Interviewer: What is the target?

Designer: The YjbR protein from Bacillota, or possibly one domain of it. The binder is a nanobody.

Interviewer: Here is the target sequence: MMQTREEVIAYCLKYKDVYEDHPFKRSEMTVIRHRKGRKVFAWIFYREDHLWINVKCSPDARDFFRRAYSAVVPAYHLNKEHWNSIIIFDGTIPAEEIKNMIEESYELTKG

And the starting nanobody, numbered sequentially rather than by an antibody scheme: DVQLVESGGGLVQPGGSLRLSCAASESIFKGRPMAWYRQGPGEQRELVAVILSSGITDYADSVKGRFTISRDNAKNMVYLLMSNLRPEDTAVYYCNRLRLDPWGQGTQVTVSS

The two are predicted to dock like this:
């Protein structure tokens, strides 16, 4: 169901030609990269006692999801014009919509 | 293979109404947000309306109160009911899953006096 770090990572790893990476030795940050070009499509980390996922988004999806869900906010430490943060918090965002946002990020960062 | 087919466009007078339809393959449609975009001559595609699989909607300010997006999840269909049409609504209309490939051919709407 898309509530834990492990569930999110497992879902991301189902995409074609991707791998899990840990870019910072003293951080619990996980990134999921495309094998080709090594672009990140999901940044998975804890912040303020919640799991956060940074995903790339089109401007249309960016604005729509920020309006639709209070737990979708401008991205932490990334370009806020192209990235959103999804805050995982007690099922406030349906798992299907979290998956949809990850899928968009995967597609936008491919190639 | 054709994965998105828009239809229902045509020529209408200002103040008129049209209902656009979009047939999508299950692989594009199921569980996903769907949207209508439009593109006028020499312009980029702009978002008109969005609908989630749950039925939650949102609209561009330029069409609020005049256009209604809806979906039939059983038939993999998305609709756009356009009312009180204006010349500036003239465009090719596309349905899409939030600006991701693939795109259909679109359907032309022309509002002319």
């Amino acid at each position: 169901m898309m509530q834990t770090r492990e569930e999110v990572i497992a879902y991301c790893l189902k995409y074609k030609d991707v791998y899990e990476d840990h870019p910072f030795k003293r951080s619990e940050m996980t990134v999921i990269r495309h094998r080709k070009g090594r672009k990140v499509f999901a940044w998975i980390f804890y912040r303020e006692d919640h799991l956060w996922i940074n995903v790339k988004c089109s401007p249309d999806a960016r604005d729509f999801f920020r309006r639709a869900y209070s737990a979708v906010v401008p991205a932490y430490h990334l370009n806020k014009e192209h990235w959103n943060s999804i805050i995982i918090f007690d099922g406030t965002i349906p798992a299907e919509e979290i998956k949809n946002m990850i899928e968009e990020s995967y597609e936008l960062t491919k190639g | 293979d054709v994965q998105l087919v828009e239809s229902g466009g045509g020529l209408v007078q200002p103040g008129g109404s049209l209902r656009l339809s979009c047939a999508a393959s299950e692989s594009i449609f199921k569980g996903r947000p769907m949207a209508w975009y439009r593109q006028g001559p020499g312009e980029q595609r702009e978002l008109v309306a969005v609908i989630l699989s749950s039925g939650i909607t949102d609209y561009a300010d330029s069409v609020k109160g005049r256009f209604t997006i809806s979906r039939d999840n059983a038939k993999n269909m998305v609709y756009l009911l356009m009312s009180n049409l204006r010349p500036e609504d003239t465009a090719v209309y596309y349905c899409n899953r939030l600006r991701l490939d693939p795109w259909g051919q679109g359907t032309q709407v022309t509002v002319s006096s």

Where is the site?

Designer: It is mostly helical. One target stretch, Asp60 to Tyr69, includes the aromatic Phe64 and Phe65; another, Glu96 to Glu107, is acidic and includes Asn100. All structures and binding outcomes here are computed predictions, with no assay behind them.

Interviewer: What does L52K do in the binder's CDR2?

Designer: Leu52 rests against target Phe64, Phe65, Tyr69 and Glu97. Replacing it is predicted to be severely damaging. No reliable binding pose emerges, perhaps because burying a charge among aromatic rings is costly.

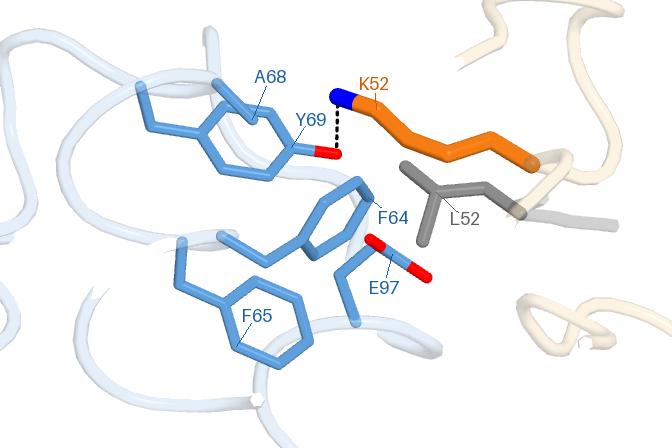
L52K beside target Phe64, Phe65, Tyr69 and Glu97, with the old side chain gray, the new orange and the target blue. Only one of the repeated predictions is pictured each time, with dashes for its possible hydrogen bonds; a bond that most other predictions lack is treated as absent in the text.

Interviewer: And V50T+L52A?

Designer: Val50 touches target Phe64, next to Leu52's aromatic contacts. Predicted affinity rises, making this the parent. Thr50 and Ala52 both meet Phe64. Binder Pro33 shifts from target Asn100 to Phe65, and binder Ile56 reaches Ala68 and Tyr69, although binder Ser53 and Arg97 lose their bonds to glutamates. Less bulk may let the nanobody settle differently, but neither mutation can be credited alone.

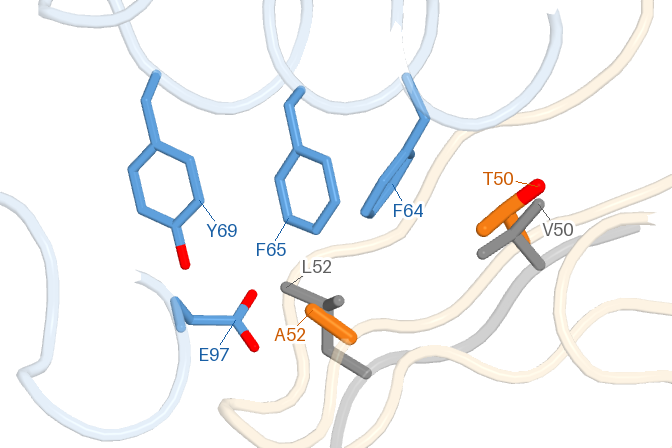
V50T+L52A with target Phe64, Phe65, Tyr69 and Glu97.

Interviewer: What about R32L, in CDR1?

Designer: Arg32 forms a salt bridge with target Glu103. The predicted effect is negative. Leucine leans on target Asn100 instead, and probably suits this polar patch poorly because its side chain cannot hydrogen-bond.

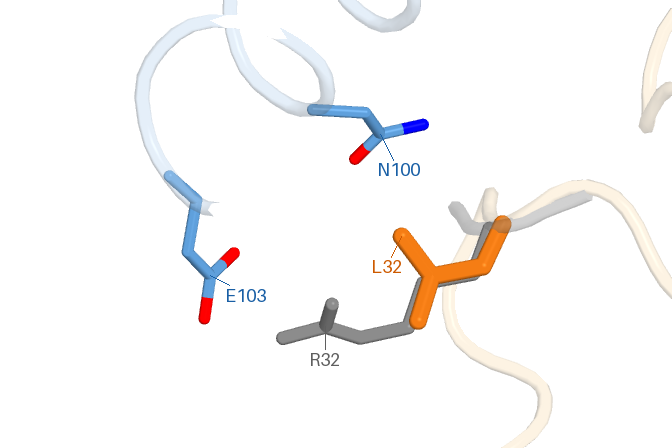
R32L near target Asn100 and Glu103.

Interviewer: How does T50H fare?

Designer: Thr50 sits against target Phe64. Predicted affinity falls sharply, and the complex has no dependable pose. The histidine ring may be too big for the space.

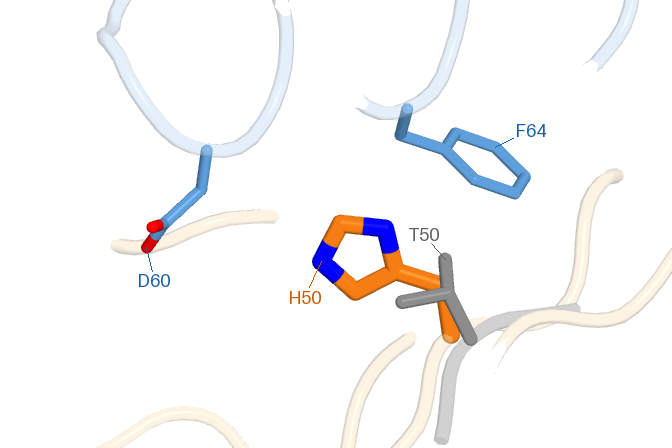
T50H with target Asp60 and Phe64.

Interviewer: What comes of P33V+S54F?

Designer: Pro33 contacts target Phe65, and Ser54 hydrogen-bonds to target Tyr69. The pair is predicted to be deleterious. Val33 touches Phe64 and Phe65, while Phe54 lies against target Pro94, Glu96 and Glu97. Trading a hydrogen bond for a ring among acids could be costly, as could losing proline's rigidity; this variant cannot separate the two.

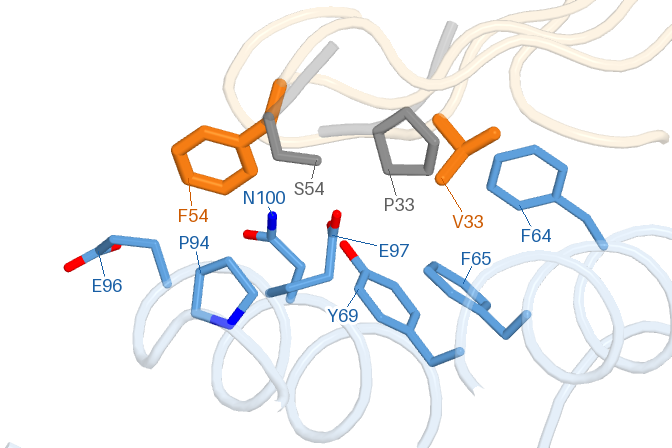
P33V+S54F among target Phe64, Phe65, Tyr69, Pro94, Glu96 and Glu97.

Interviewer: And I56R, in CDR2?

Designer: Ile56 covers target Ala68 and Tyr69. Here predicted affinity falls. Arginine keeps only the Ala68 contact and finds no salt bridge, suggesting that this spot prefers a nonpolar partner.

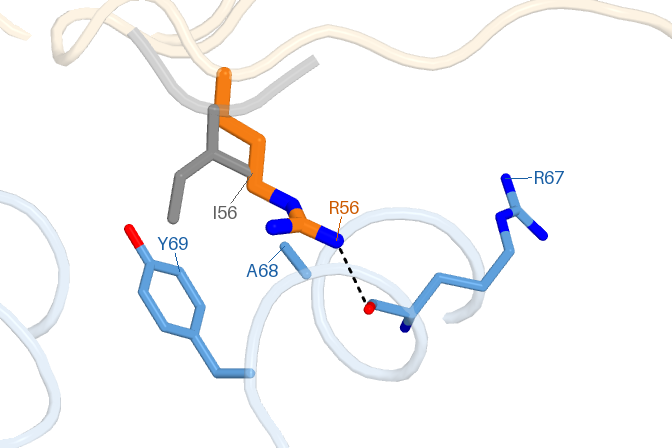
I56R beside target Arg67, Ala68 and Tyr69.

Interviewer: What happens with L100R, in CDR3?

Designer: Leu100 has no consistent contact with the target in this parent. The mutation is predicted to be advantageous and is carried forward. Arginine forms a salt bridge with target Glu103, so a long, positive side chain seems to put an idle position to use.

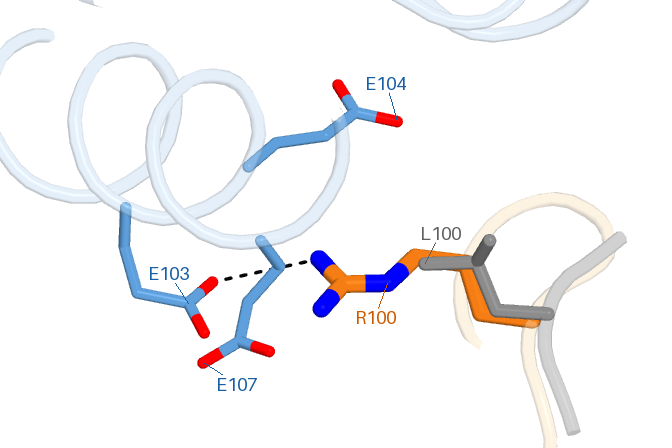
L100R facing target Glu103, Glu104 and Glu107.

Interviewer: What about T50Y?

Designer: Thr50 still lies against target Phe64. The predicted effect is strongly negative. Tyrosine touches Phe64 too, but as with histidine, I suspect its bulk outweighs any benefit of pairing rings.

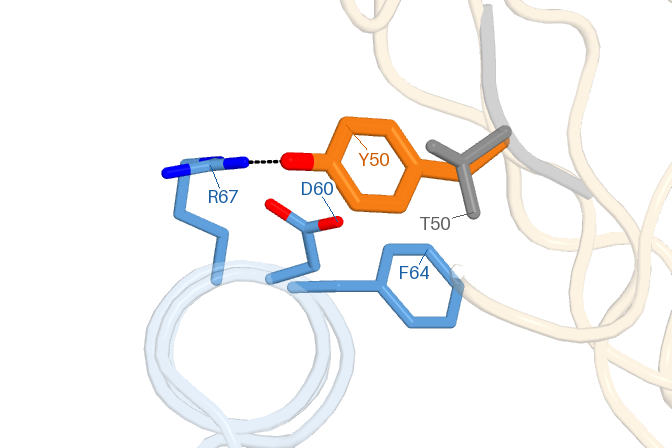
T50Y with target Asp60, Phe64 and Arg67.

Interviewer: And R100Y?

Designer: Arg100 pairs with target Glu103. The swap is predicted to be damaging. Tyrosine touches and hydrogen-bonds to target Glu104, but the salt bridge goes, as does binder Ser53's hydrogen bond to target Glu97. A neutral side chain apparently serves this acidic patch less well.

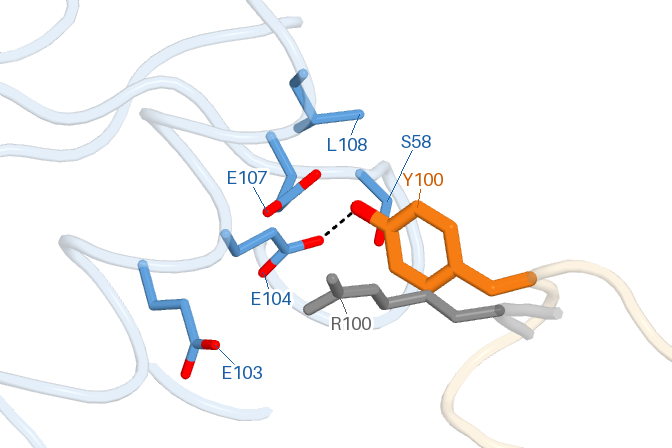
R100Y near target Glu103, Glu104 and Glu107.

Interviewer: How about P33A+R99K?

Designer: Pro33 now contacts target Phe64 and Phe65, and Arg99 makes a salt bridge with target Asp60. The combination is predicted to be neutral, so the parent stays. Alanine keeps both rings, whereas lysine only grazes Asp60. Binder Lys30 gains a backbone hydrogen bond to target Asn100, and binder Leu98 reaches Phe65, which may offset the lost bridge.

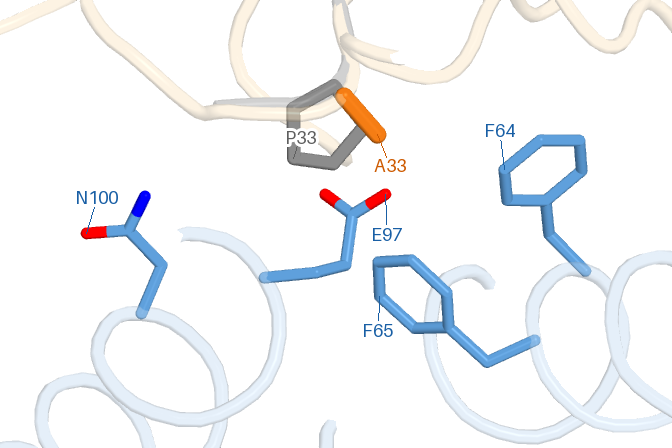
P33A with target Phe64, Phe65, Glu97 and Asn100.

Interviewer: What does S54K do?

Designer: Ser54 hydrogen-bonds to target Tyr69. Lysine is predicted to be tolerated, with no real gain, and is not kept. It just brushes target Pro94 and Glu96, and binder Ser53 loses its bond to Glu97. Favorable charge near the acids might balance the lost hydrogen bonds.

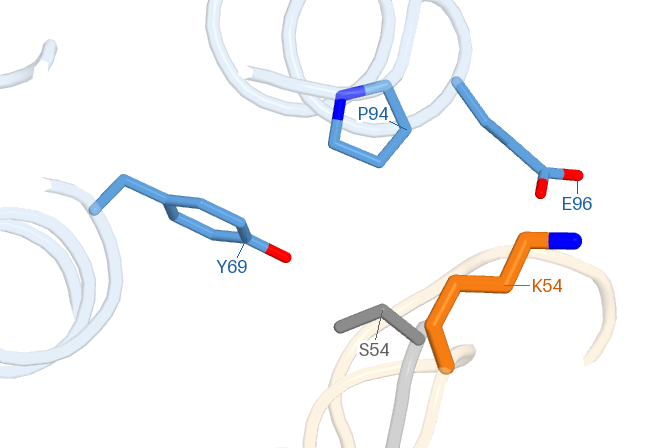
S54K beside target Tyr69, Pro94 and Glu96.

Interviewer: And L98Q, in CDR3?

Designer: Leu98 nestles against target Ala61. Predicted affinity falls steeply. Glutamine still touches Ala61, so the contacts do not explain the drop; placing a polar amide on a nonpolar surface may be the cost.

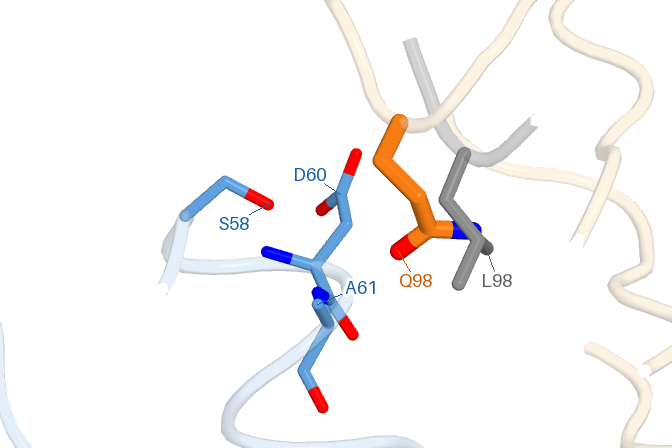
L98Q with target Ser58, Asp60 and Ala61.

Interviewer: What about R32T?

Designer: Arg32 touches target Asn100 and bridges to Glu103. The mutation is predicted to be beneficial, and this variant becomes the parent. Threonine rests on Asn100 and hydrogen-bonds to it, which leucine cannot do, while binder Ser53 and Ser54 gain backbone hydrogen bonds to target Glu97. The old salt bridge may be dispensable now that binder Arg100 also engages Glu103.

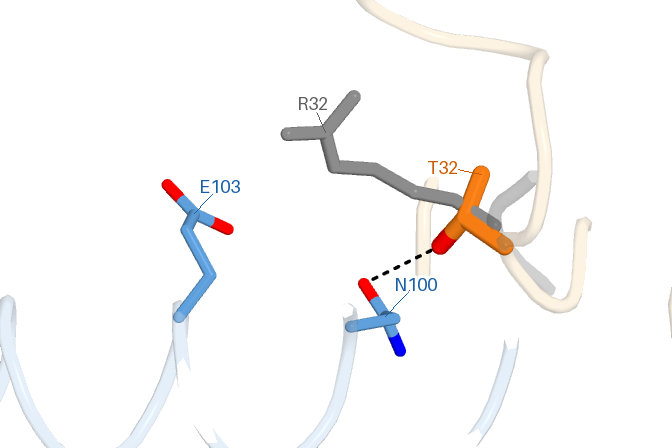
R32T next to target Asn100 and Glu103.

Interviewer: How does T50Q fare?

Designer: Thr50 remains in contact with target Phe64. Glutamine is predicted to be highly deleterious. It reaches Phe64, but binder Tyr37 loses its packing against target Asp60, and Ser53 and Ser54 lose contacts with target Glu97. Like the rings, a longer side chain probably pushes the surfaces apart.

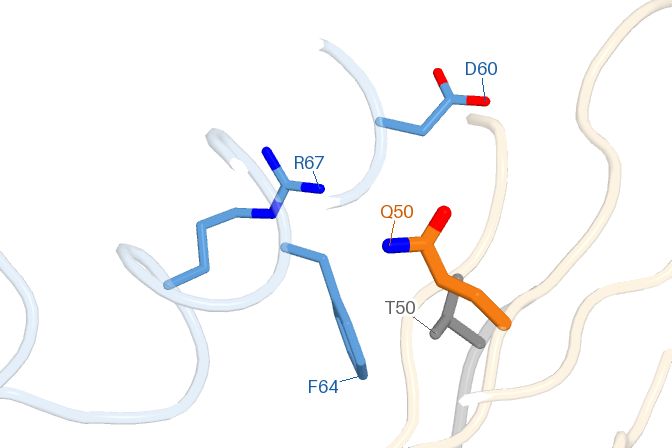
T50Q with target Asp60, Phe64 and Arg67.

Interviewer: And L98N?

Designer: In this parent, Leu98 fits against target Asp60, Ala61 and Phe64. The predicted effect is negative, and large. Asparagine hydrogen-bonds to target Ser58 and Glu104 instead, and binder Tyr37 lets go of Asp60. Together with glutamine, this suggests that polar groups cannot replace leucine's hydrophobic fit.

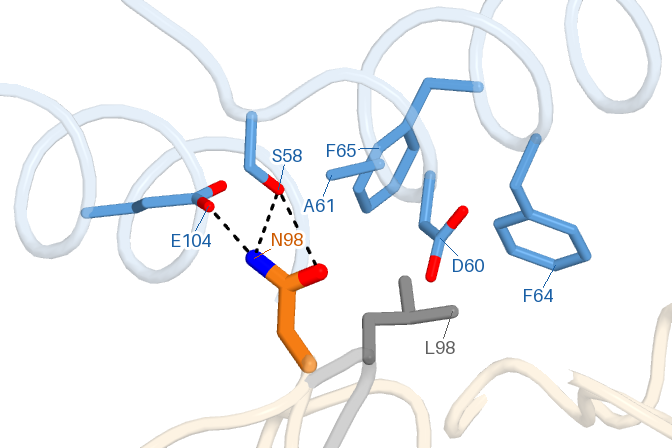
L98N among target Ser58, Asp60, Ala61, Phe64 and Glu104.

Interviewer: What comes of P33L?

Designer: Pro33 lies against target Phe64 and Phe65. Predicted affinity falls a long way. Leucine keeps both and adds target Ala61. Despite some new contacts nearby, binder Thr32 loses its hydrogen bond to target Asn100, and Ser53 its bonds to Glu97. The extra bulk likely displaces those neighbors, which fits the tolerance of the alanine-containing variant.

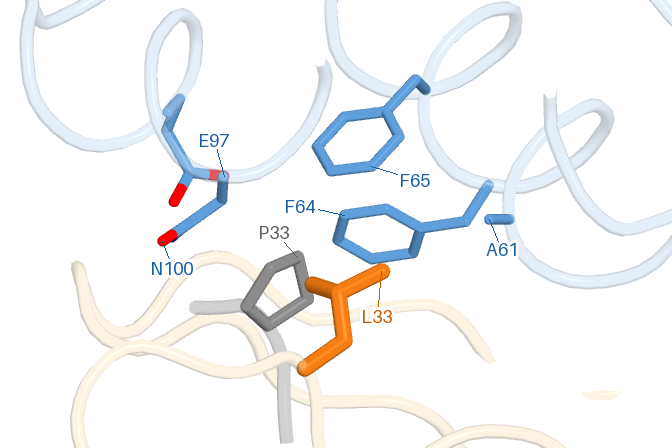
P33L with target Ala61, Phe64, Phe65, Glu97 and Asn100.

Interviewer: Which design is best overall?

Designer: The one carrying R32T+V50T+L52A+L100R. Its predicted affinity is far above that of the starting nanobody, and its interface is modelled with confidence.

Its sequence is: DVQLVESGGGLVQPGGSLRLSCAASESIFKGTPMAWYRQGPGEQRELVATIASSGITDYADSVKGRFTISRDNAKNMVYLLMSNLRPEDTAVYYCNRLRRDPWGQGTQVTVSS

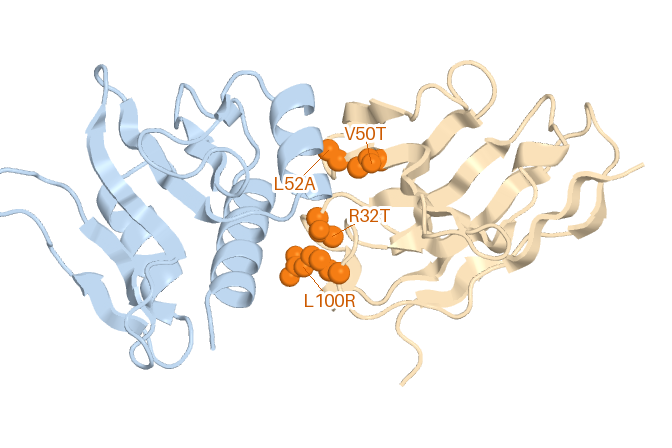
The final complex, with the target pale blue, the binder pale orange and the side chains that differ from the start as orange spheres.

Interviewer: So what does this target want from a binder?

Designer: The predictions favor compact side chains over target Phe64 and Phe65, as with binder Pro33, Thr50 and Ala52. Beside them, they favor hydrophobic ones: Leu98 against target Ala61 and Phe64, and Ile56 against Ala68 and Tyr69.

Around that core, they favor well-placed polar partners. Binder Thr32 hydrogen-bonds to target Asn100, Arg100 pairs with Glu103, and Ser53 and Ser54 hold Glu97, though position 54 also accepts lysine. Binder Tyr37 and Arg99 meet target Asp60, and binder Asp58 pairs with Arg67, but none of those three is changed on its own.

They disfavor extra bulk at binder positions 33 and 50, positive charge at 52 or 56, amides at 98, leucine at 32 and losing the charge at 100.